Design review of a minibinder against a Triparma lectin

The target was a lectin from Triparma.

Target sequence: MAFDPALIELKWENHSENDEGDFDSYRTSIITYNSKEIWRHSTSSHSNIGGAWGSEHTAVLSADKKLVLLTVVAVSGDVSTGRVTTAQDTKTINIEKLTLAN

Starting minibinder: GFEVFFRPGPNYFHTRLVLDDDDPRKRALFRQAARELRERFGLEVEEDDGEAEFDVPFRQFLDVVLLLAEYYRRMQ

Structure prediction before any mutation:
């Protein structure tokens, strides 16, 4: 069965939670092929008084929609201590292979 | 005192600064911090009488925290 790039859609969803002084946010990127989910990735971030930490991601489809470039950025920071960290990772996922159903 | 509140968004942290102190030196530092956030980071800071609100993208978060920590220390 031939890959049809017109059937690839990338969408994202956000969800936030608040629990008495603690805040959480979640982001999920989803790729569908012919309206069927074939891939997802989720990251979360969190905060409290004076501090925040977590990760975000970006998902970018290649021009031919056969690949997605996934970049994940993680951060942590606390104002009262001045402690901060950051990290980044990037990888490529073969989306076309995920559409090759059995 | 000087307090910082973060609320996570999908790719930013909503930030609120609060200074509950009438000390003129601390009030001047608070206004200076808001000005630096605007000028150095290009943030859209809404400021009102000892409160400031703005969104910090993840890419600027580390440097903004370092700045705010400096002001936090100076207000102690």
């Amino acid at each position: 069965m031939a890959f049809d790039p017109a059937l690839i859609e990338l969408k994202w969803e956000n969800h936030s939670e608040n629990d008495e002084g603690d805040f959480d946010s979640y982001r999920t990127s989803i790729i569908t092929y012919n309206s069927k989910e074939i891939w997802r990735h989720s990251t979360s971030s969190h905060s409290n008084i004076g501090g925040a930490w977590g990760s975000e991601h970006t998902a970018v489809l290649s021009a031919d929609k056969k690949l997605v470039l996934l970049t994940v950025v993680a951060v942590s920071g606390d104002v009262s201590t001045g402690r901060v960290t950051t990290a980044q990772d990037t990888k490529t996922i073969n989306i076309e292979k995920l559409t090759l159903a059995n | 005192g000087f307090e910082v509140f973060f609320r996570p968004g999908p790719n930013y942290f909503h930030t609120r600064l609060v200074l509950d102190d009438d000390d003129p030196r601390k009030r001047a530092l608070f206004r200076q911090a808001a000005r630096e956030l605007r000028e150095r980071f290009g943030l859209e800071v809404e400021e009102d009488d000892g409160e400031a609100e703005f969104d910090v993208p993840f890419r600027q978060f580390l440097d903004v925290v370092l700045l705010l920590a400096e002001y936090y220390r100076r207000m102690q």

All structures and changes in binding described here were predicted by computation, not measured.

The first variant put alanine in place of Phe61, on the binder's second helix, and predicted affinity decreased sharply. The phenylalanine ring had rested against the target's Ala52, Val75, Ser76 and Gly77, and without it the binder could not be placed reliably. A methyl group was probably too small to cover this patch of short side chains. The starting design remained the parent sequence.

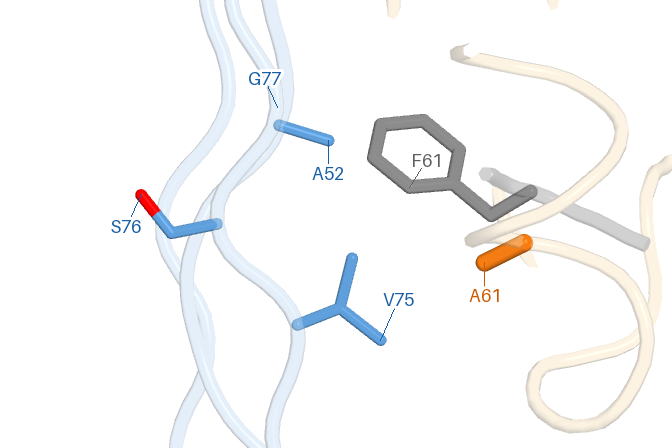
Alanine in place of binder Phe61 near target Ala52, Val75, Ser76 and Gly77, with the old side chain gray, the new one orange and target residues blue. In every panel, a dashed line is a polar contact in that particular model; the description keeps to bonds found in a majority of the models.

With proline in place of Phe6 and glutamine in place of Leu62, the next variant was expected to be a much weaker binder. Phe6, on the first strand, had made a backbone hydrogen bond to target Ser47 and lain against target Gly50, Gly51, Ala52 and Val79. Leu62, on the second helix, had met target Val84 and Thr86. No dependable bound arrangement emerged. Proline lacks a backbone NH and may have disrupted the strand, but the two edits were not separated.

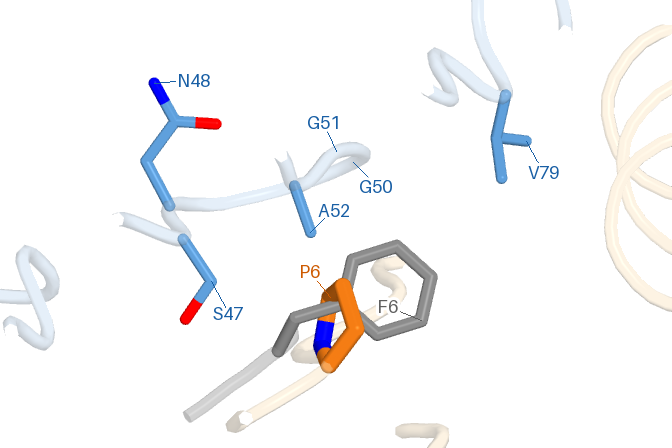
Proline in place of binder Phe6, with target Ser47, Gly50, Gly51, Ala52 and Val79.

Alanine in place of Leu62 increased predicted affinity. The shorter side chain still reached target Val84, though in this model it no longer met target Thr86. That loss does not explain the gain; perhaps leucine was crowded here, and alanine, which suits helices well, fitted more easily. This variant became the parent sequence.

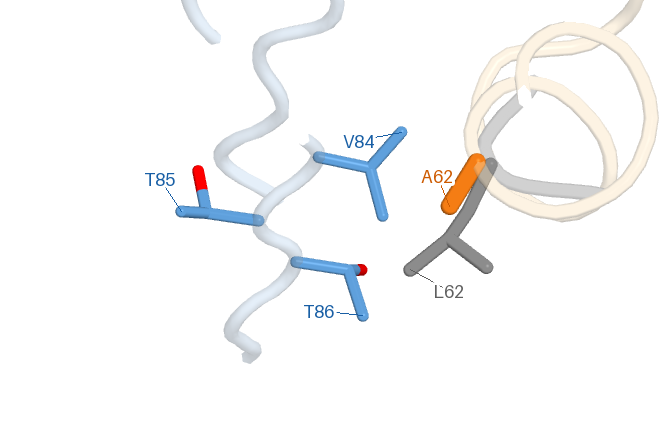
Alanine in place of binder Leu62, with target Val84, Thr85 and Thr86.

Serine in place of Phe61, together with valine in place of Ala62, gave far lower predicted affinity. The complex was too uncertain for new contacts to be assigned. Serine removed the ring beside target Ala52 and Val75, while valine put a branched side chain, less suited to a helix, where alanine had met target Val84. Losing the ring may have been enough, as with alanine at position 61, although valine could have contributed. Neither edit was kept.

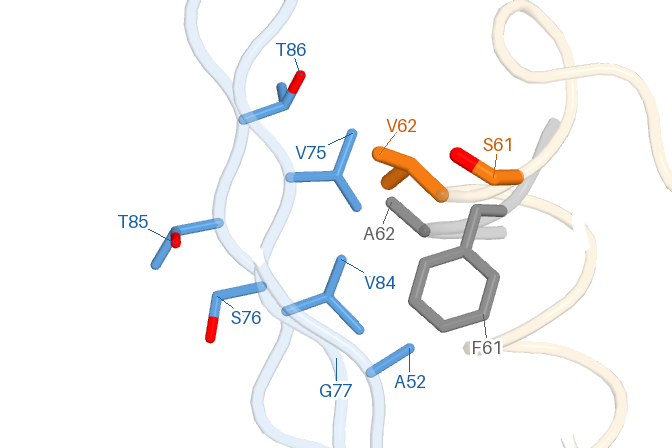
Serine in place of binder Phe61 and valine in place of Ala62, with target Ala52, Val75, Val84 and Thr86.

Predicted affinity decreased with leucine in place of Phe6. The backbone hydrogen bond to target Ser47 and the contact with target Ala52 survived, but leucine did not reach target Gly50, Gly51 or Val79. Binder Phe13 also lost contact with target Ser45. Glycines leave the target backbone exposed, and a flat ring probably covered that surface better than a branched aliphatic chain. Phe6 stayed.

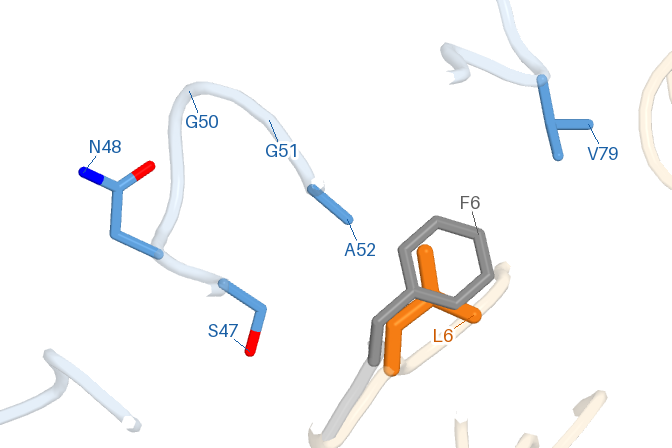
Leucine in place of binder Phe6, with target Ser47, Gly50, Gly51, Ala52 and Val79.

The variant with tyrosine in place of Phe58, on the second helix, was expected to be a stronger binder. Tyrosine preserved the contacts with target Ser45, Ser55, Glu56 and Val75, added a hydrogen bond to Ser45 and reached target Val73. Binder Arg59 also came against Val73. The hydroxyl probably supplied a polar partner for the serine without sacrificing the ring's fit. The edit joined Ala62 in the parent sequence.

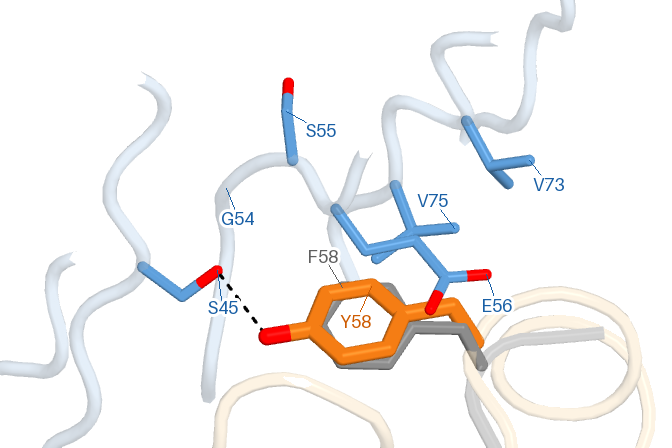
Tyrosine in place of binder Phe58, with target Ser45, Ser55, Glu56, Val73 and Val75.

Valine in place of Pro8 and methionine in place of Tyr58 together lowered predicted affinity greatly. On the first strand, valine retained proline's contacts with target Phe23, Asp24, Ser25, Ser45, His46 and Ser47, and added a backbone hydrogen bond to Ser47. Methionine held only target Glu56 and Val75, giving up the hydrogen bond to Ser45. Binder Phe13 and Arg59 also parted from target Ser45 and Val73, respectively. These losses suggested position 58 as the cause, though neither edit was tested alone. Both were dropped.

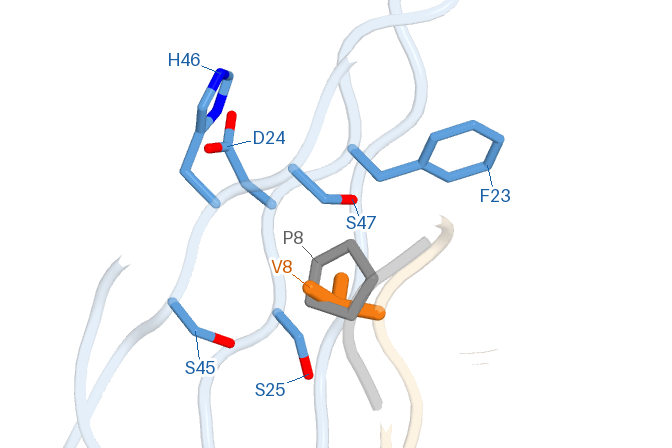
Valine in place of binder Pro8, with target Phe23, Asp24, Ser25, Ser45, His46 and Ser47.

Tyrosine in place of Arg7, paired with aspartate in place of Pro10, brought a large decrease in predicted affinity. Position 7, on the first strand, stayed against target Phe23. In the following loop, Pro10 had leaned on target Asn14 and Arg27; aspartate formed a salt bridge with Arg27 but sat close to the negative charge of target Glu56. Binder Arg59 lost its contact with target Val73 and its hydrogen bond to target Gln88. Repulsion or a looser loop may have outweighed the salt bridge, with tyrosine's share unknown. The parent sequence was unchanged.

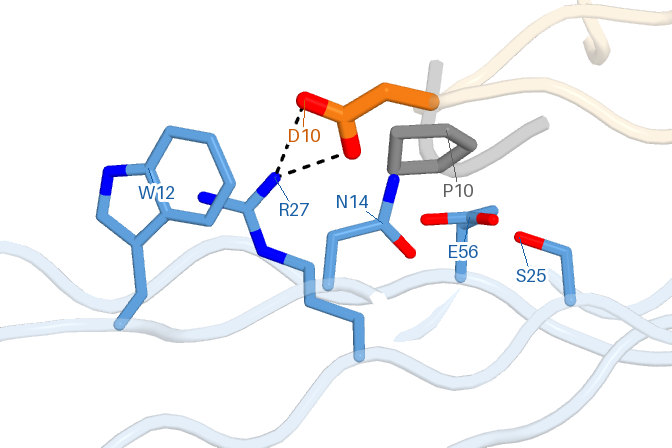
Aspartate in place of binder Pro10, with target Asn14, Arg27 and Glu56.

A variant carrying methionine in place of Arg7 and leucine in place of Pro10 was expected to bind far more weakly. Methionine still met target Phe23, and leucine still met target Asn14 and Arg27, so the local contacts did not explain the result. Elsewhere, binder Pro8 lost target His46, and binder Tyr58 fitted less closely against target Ser45. Removing proline may have shifted the loop and its neighbors, but methionine could not be ruled out. Neither edit went forward.

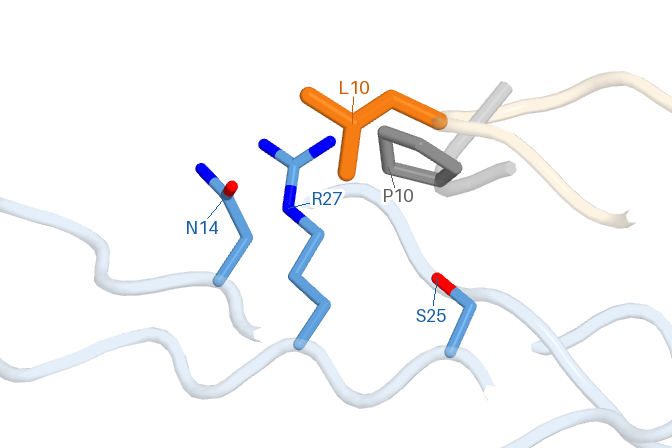
Leucine in place of binder Pro10, with target Asn14, Ser25 and Arg27.

With glutamate in place of Pro10 as the only edit, predicted affinity was lower. Glutamate reached target Trp12, hydrogen-bonded to target Asn14 and formed a salt bridge with target Arg27, all of which looked favorable. Since every variant lacking Pro10 fared worse, proline's restraint on the loop plausibly mattered more than added polar contacts, which also carry a cost in shedding water. Proline was retained.

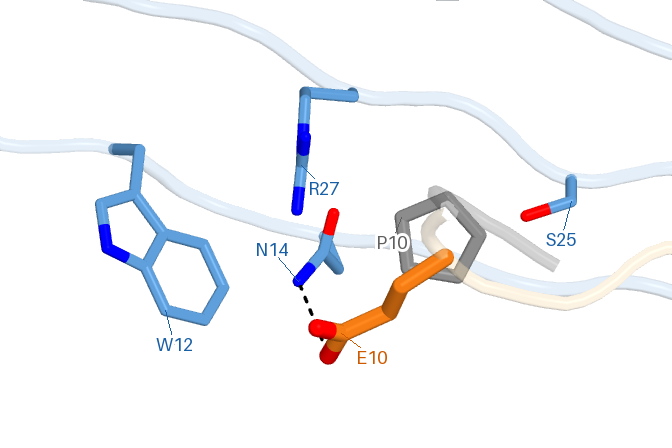
Glutamate in place of binder Pro10, with target Trp12, Asn14, Ser25 and Arg27.

Histidine in place of Phe13, on the second strand, decreased predicted affinity steeply. Phenylalanine had sat against target Ser45, Ala52 and Val75, whereas histidine only grazed target Glu56 and Val75. Binder Pro8 also lost target Asp24 and His46, and binder Pro10 lost target Asn14. The smaller, more polar ring seemed a poor match for this largely nonpolar patch, and it was not adopted.

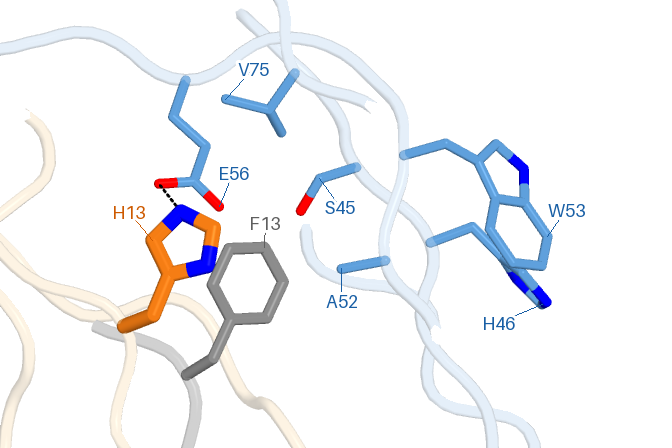
Histidine in place of binder Phe13, with target Ser45, Ala52, Glu56 and Val75.

Glutamate in place of Arg7 and arginine in place of Tyr12 together gave higher predicted affinity. Glutamate lay against target Phe23 as arginine had, and loop position 12 had no persistent target contact before or after. Binder Phe13 lost its contact with target Ser45. Nothing in these contacts accounted for the gain. A changed charge distribution or loop preference might have helped, but neither edit could be credited alone. Both entered the parent sequence.

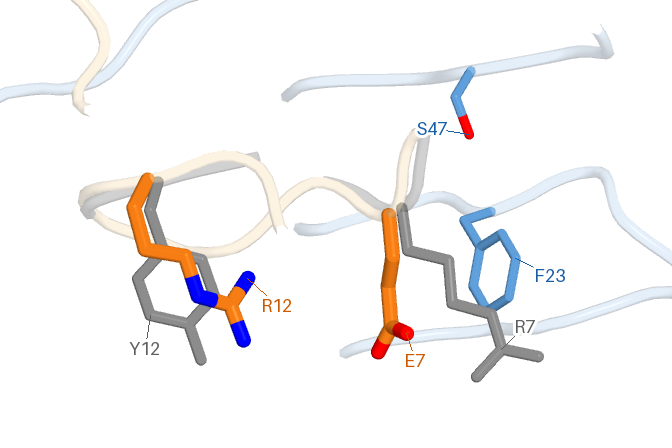
Glutamate in place of binder Arg7 and arginine in place of Tyr12, with target Phe23 and Ser47.

Predicted affinity was much lower with tryptophan in place of Phe6 and glutamine in place of Gly9. Tryptophan kept the backbone hydrogen bond to target Ser47 but lost target Gly50, while glutamine, like glycine, merely brushed target Ser25 from the loop. On the second helix, Phe61 gained target Gly77, but Arg59, Ala62 and Val65 lost target Val73, Thr86 and Asp78, respectively. Either the bulkier ring or the loss of a flexible glycine could have changed how the binder sat. The pair was discarded.

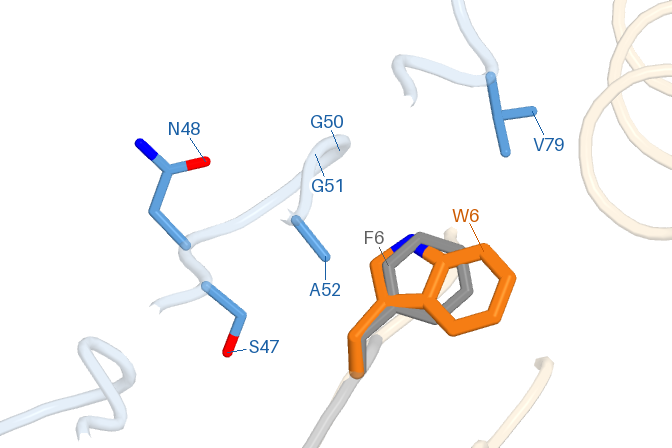
Tryptophan in place of binder Phe6, with target Ser47, Gly50, Gly51, Ala52 and Val79.

Tyrosine in place of Phe6 was expected to make a much weaker binder. It kept the backbone hydrogen bond and lay against target Ser47, Gly51 and Ala52, but left target Gly50 and Val79. Binder Pro8 lost Ser47, while binder Phe61 gained target Gly77. The hydroxyl may have displaced the ring from a closely fitted site. Leucine, tryptophan and tyrosine had all lost Gly50, suggesting a need for phenylalanine's particular shape, and the parent sequence kept it.

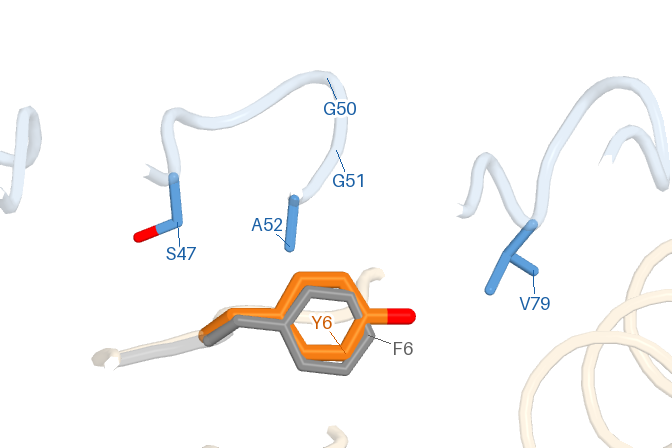
Tyrosine in place of binder Phe6, with target Ser47, Gly50, Gly51, Ala52 and Val79.

When asparagine was put in place of Tyr58, predicted affinity decreased greatly. The hydrogen bond to target Ser45 disappeared, leaving only glancing contact with target Glu56, Val73 and Val75. Binder Arg59 lost target Val73 and Gln88, and binder Ala62 lost target Thr86. A short polar side chain apparently could not replace a ring that both covered the valines and held a hydroxyl within reach of the serine. Tyr58 remained.

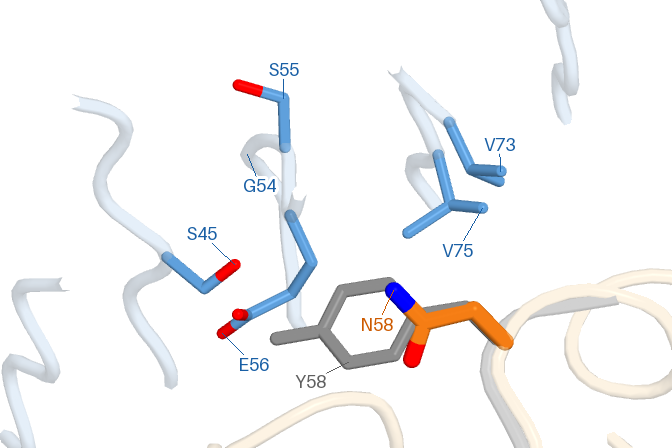
Asparagine in place of binder Tyr58, with target Ser45, Glu56, Val73 and Val75.

Arginine in place of Asn11 left predicted affinity essentially unchanged. This loop asparagine had only skimmed target Glu56, and arginine formed a salt bridge with it. The attraction may have been offset by the cost of desolvating the charges and ordering a long side chain. The edit was not carried forward.

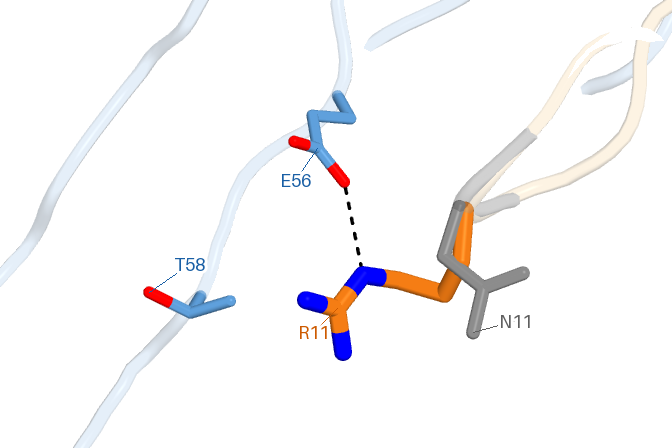
Arginine in place of binder Asn11, with target Glu56 and Thr58.

The variant with glutamine in place of Asn11 was expected to bind about as well as the parent sequence. The longer amide made only faint contact with target Arg27 and Glu56, and binder Phe61 gained target Gly77. Together with the arginine result, this suggested that position 11 contributed little to the interface. Asparagine was kept.

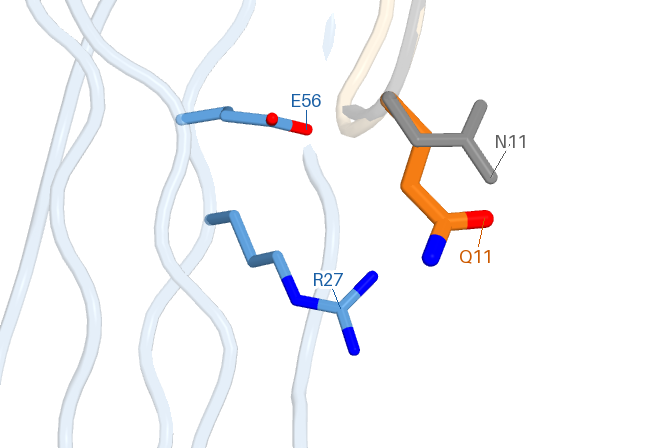
Glutamine in place of binder Asn11, with target Arg27 and Glu56.

Valine in place of Leu66, on the second helix, made no appreciable difference to predicted affinity. Both side chains met target Val84, and binder Phe61 again gained target Gly77. Either aliphatic group seemed sufficient for this contact, and the parent sequence stayed as it was.

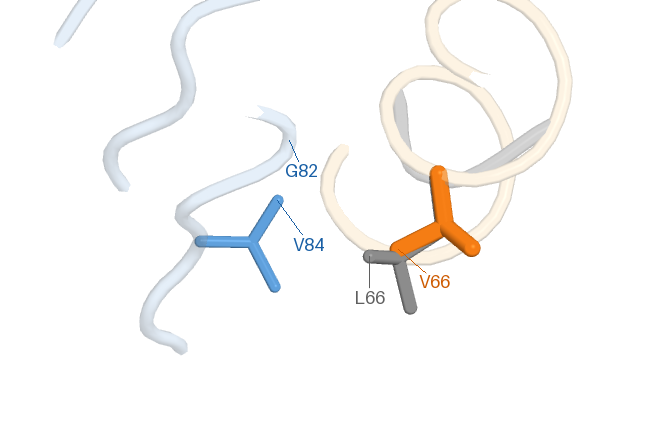
Valine in place of binder Leu66, with target Gly82 and Val84.

The best design overall carried glutamate in place of Arg7, arginine in place of Tyr12, tyrosine in place of Phe58 and alanine in place of Leu62. Its predicted affinity was far higher than that of the starting design, and its interface was modelled with confidence.

Final sequence: GFEVFFEPGPNRFHTRLVLDDDDPRKRALFRQAARELRERFGLEVEEDDGEAEFDVPYRQFADVVLLLAEYYRRMQ

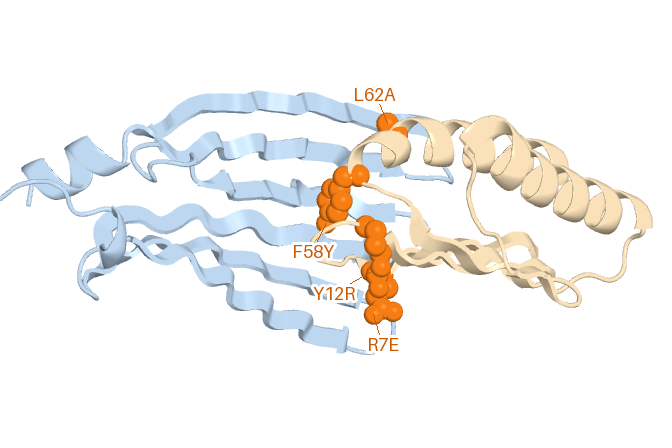
The whole final complex, with the target pale blue, the binder pale orange and side chains that differ from the start as orange spheres.

The predictions favored a binder that laid its first strand and second helix across the target's strands and covered their small residues with aromatic rings. Binder Val4 and Phe6 secured the strand through backbone hydrogen bonds to target Gly50 and Ser47. Phenylalanine was preferred at binder position 6, over the target's glycines, and at positions 13 and 61, around target Ala52 and Val75. Position 58 did best with tyrosine, which added a hydrogen bond to target Ser45. Position 62 favored a small alanine and position 10 a proline, while Glu7 and Arg12 were supported only as a pair. Binder Val65, Leu68, Ala69 and Tyr72 surrounded target Val79 but were never varied, and positions 11 and 66 tolerated the substitutions tried.

The predictions disfavored small or more polar replacements for the binder's Phe13 and Phe61, loss of the ring at position 58, and every tested alternative to Phe6, even tyrosine. They also gave no reason to pursue salt bridges from the binder's loop, since those formed with target Arg27 and Glu56 never came with higher predicted affinity.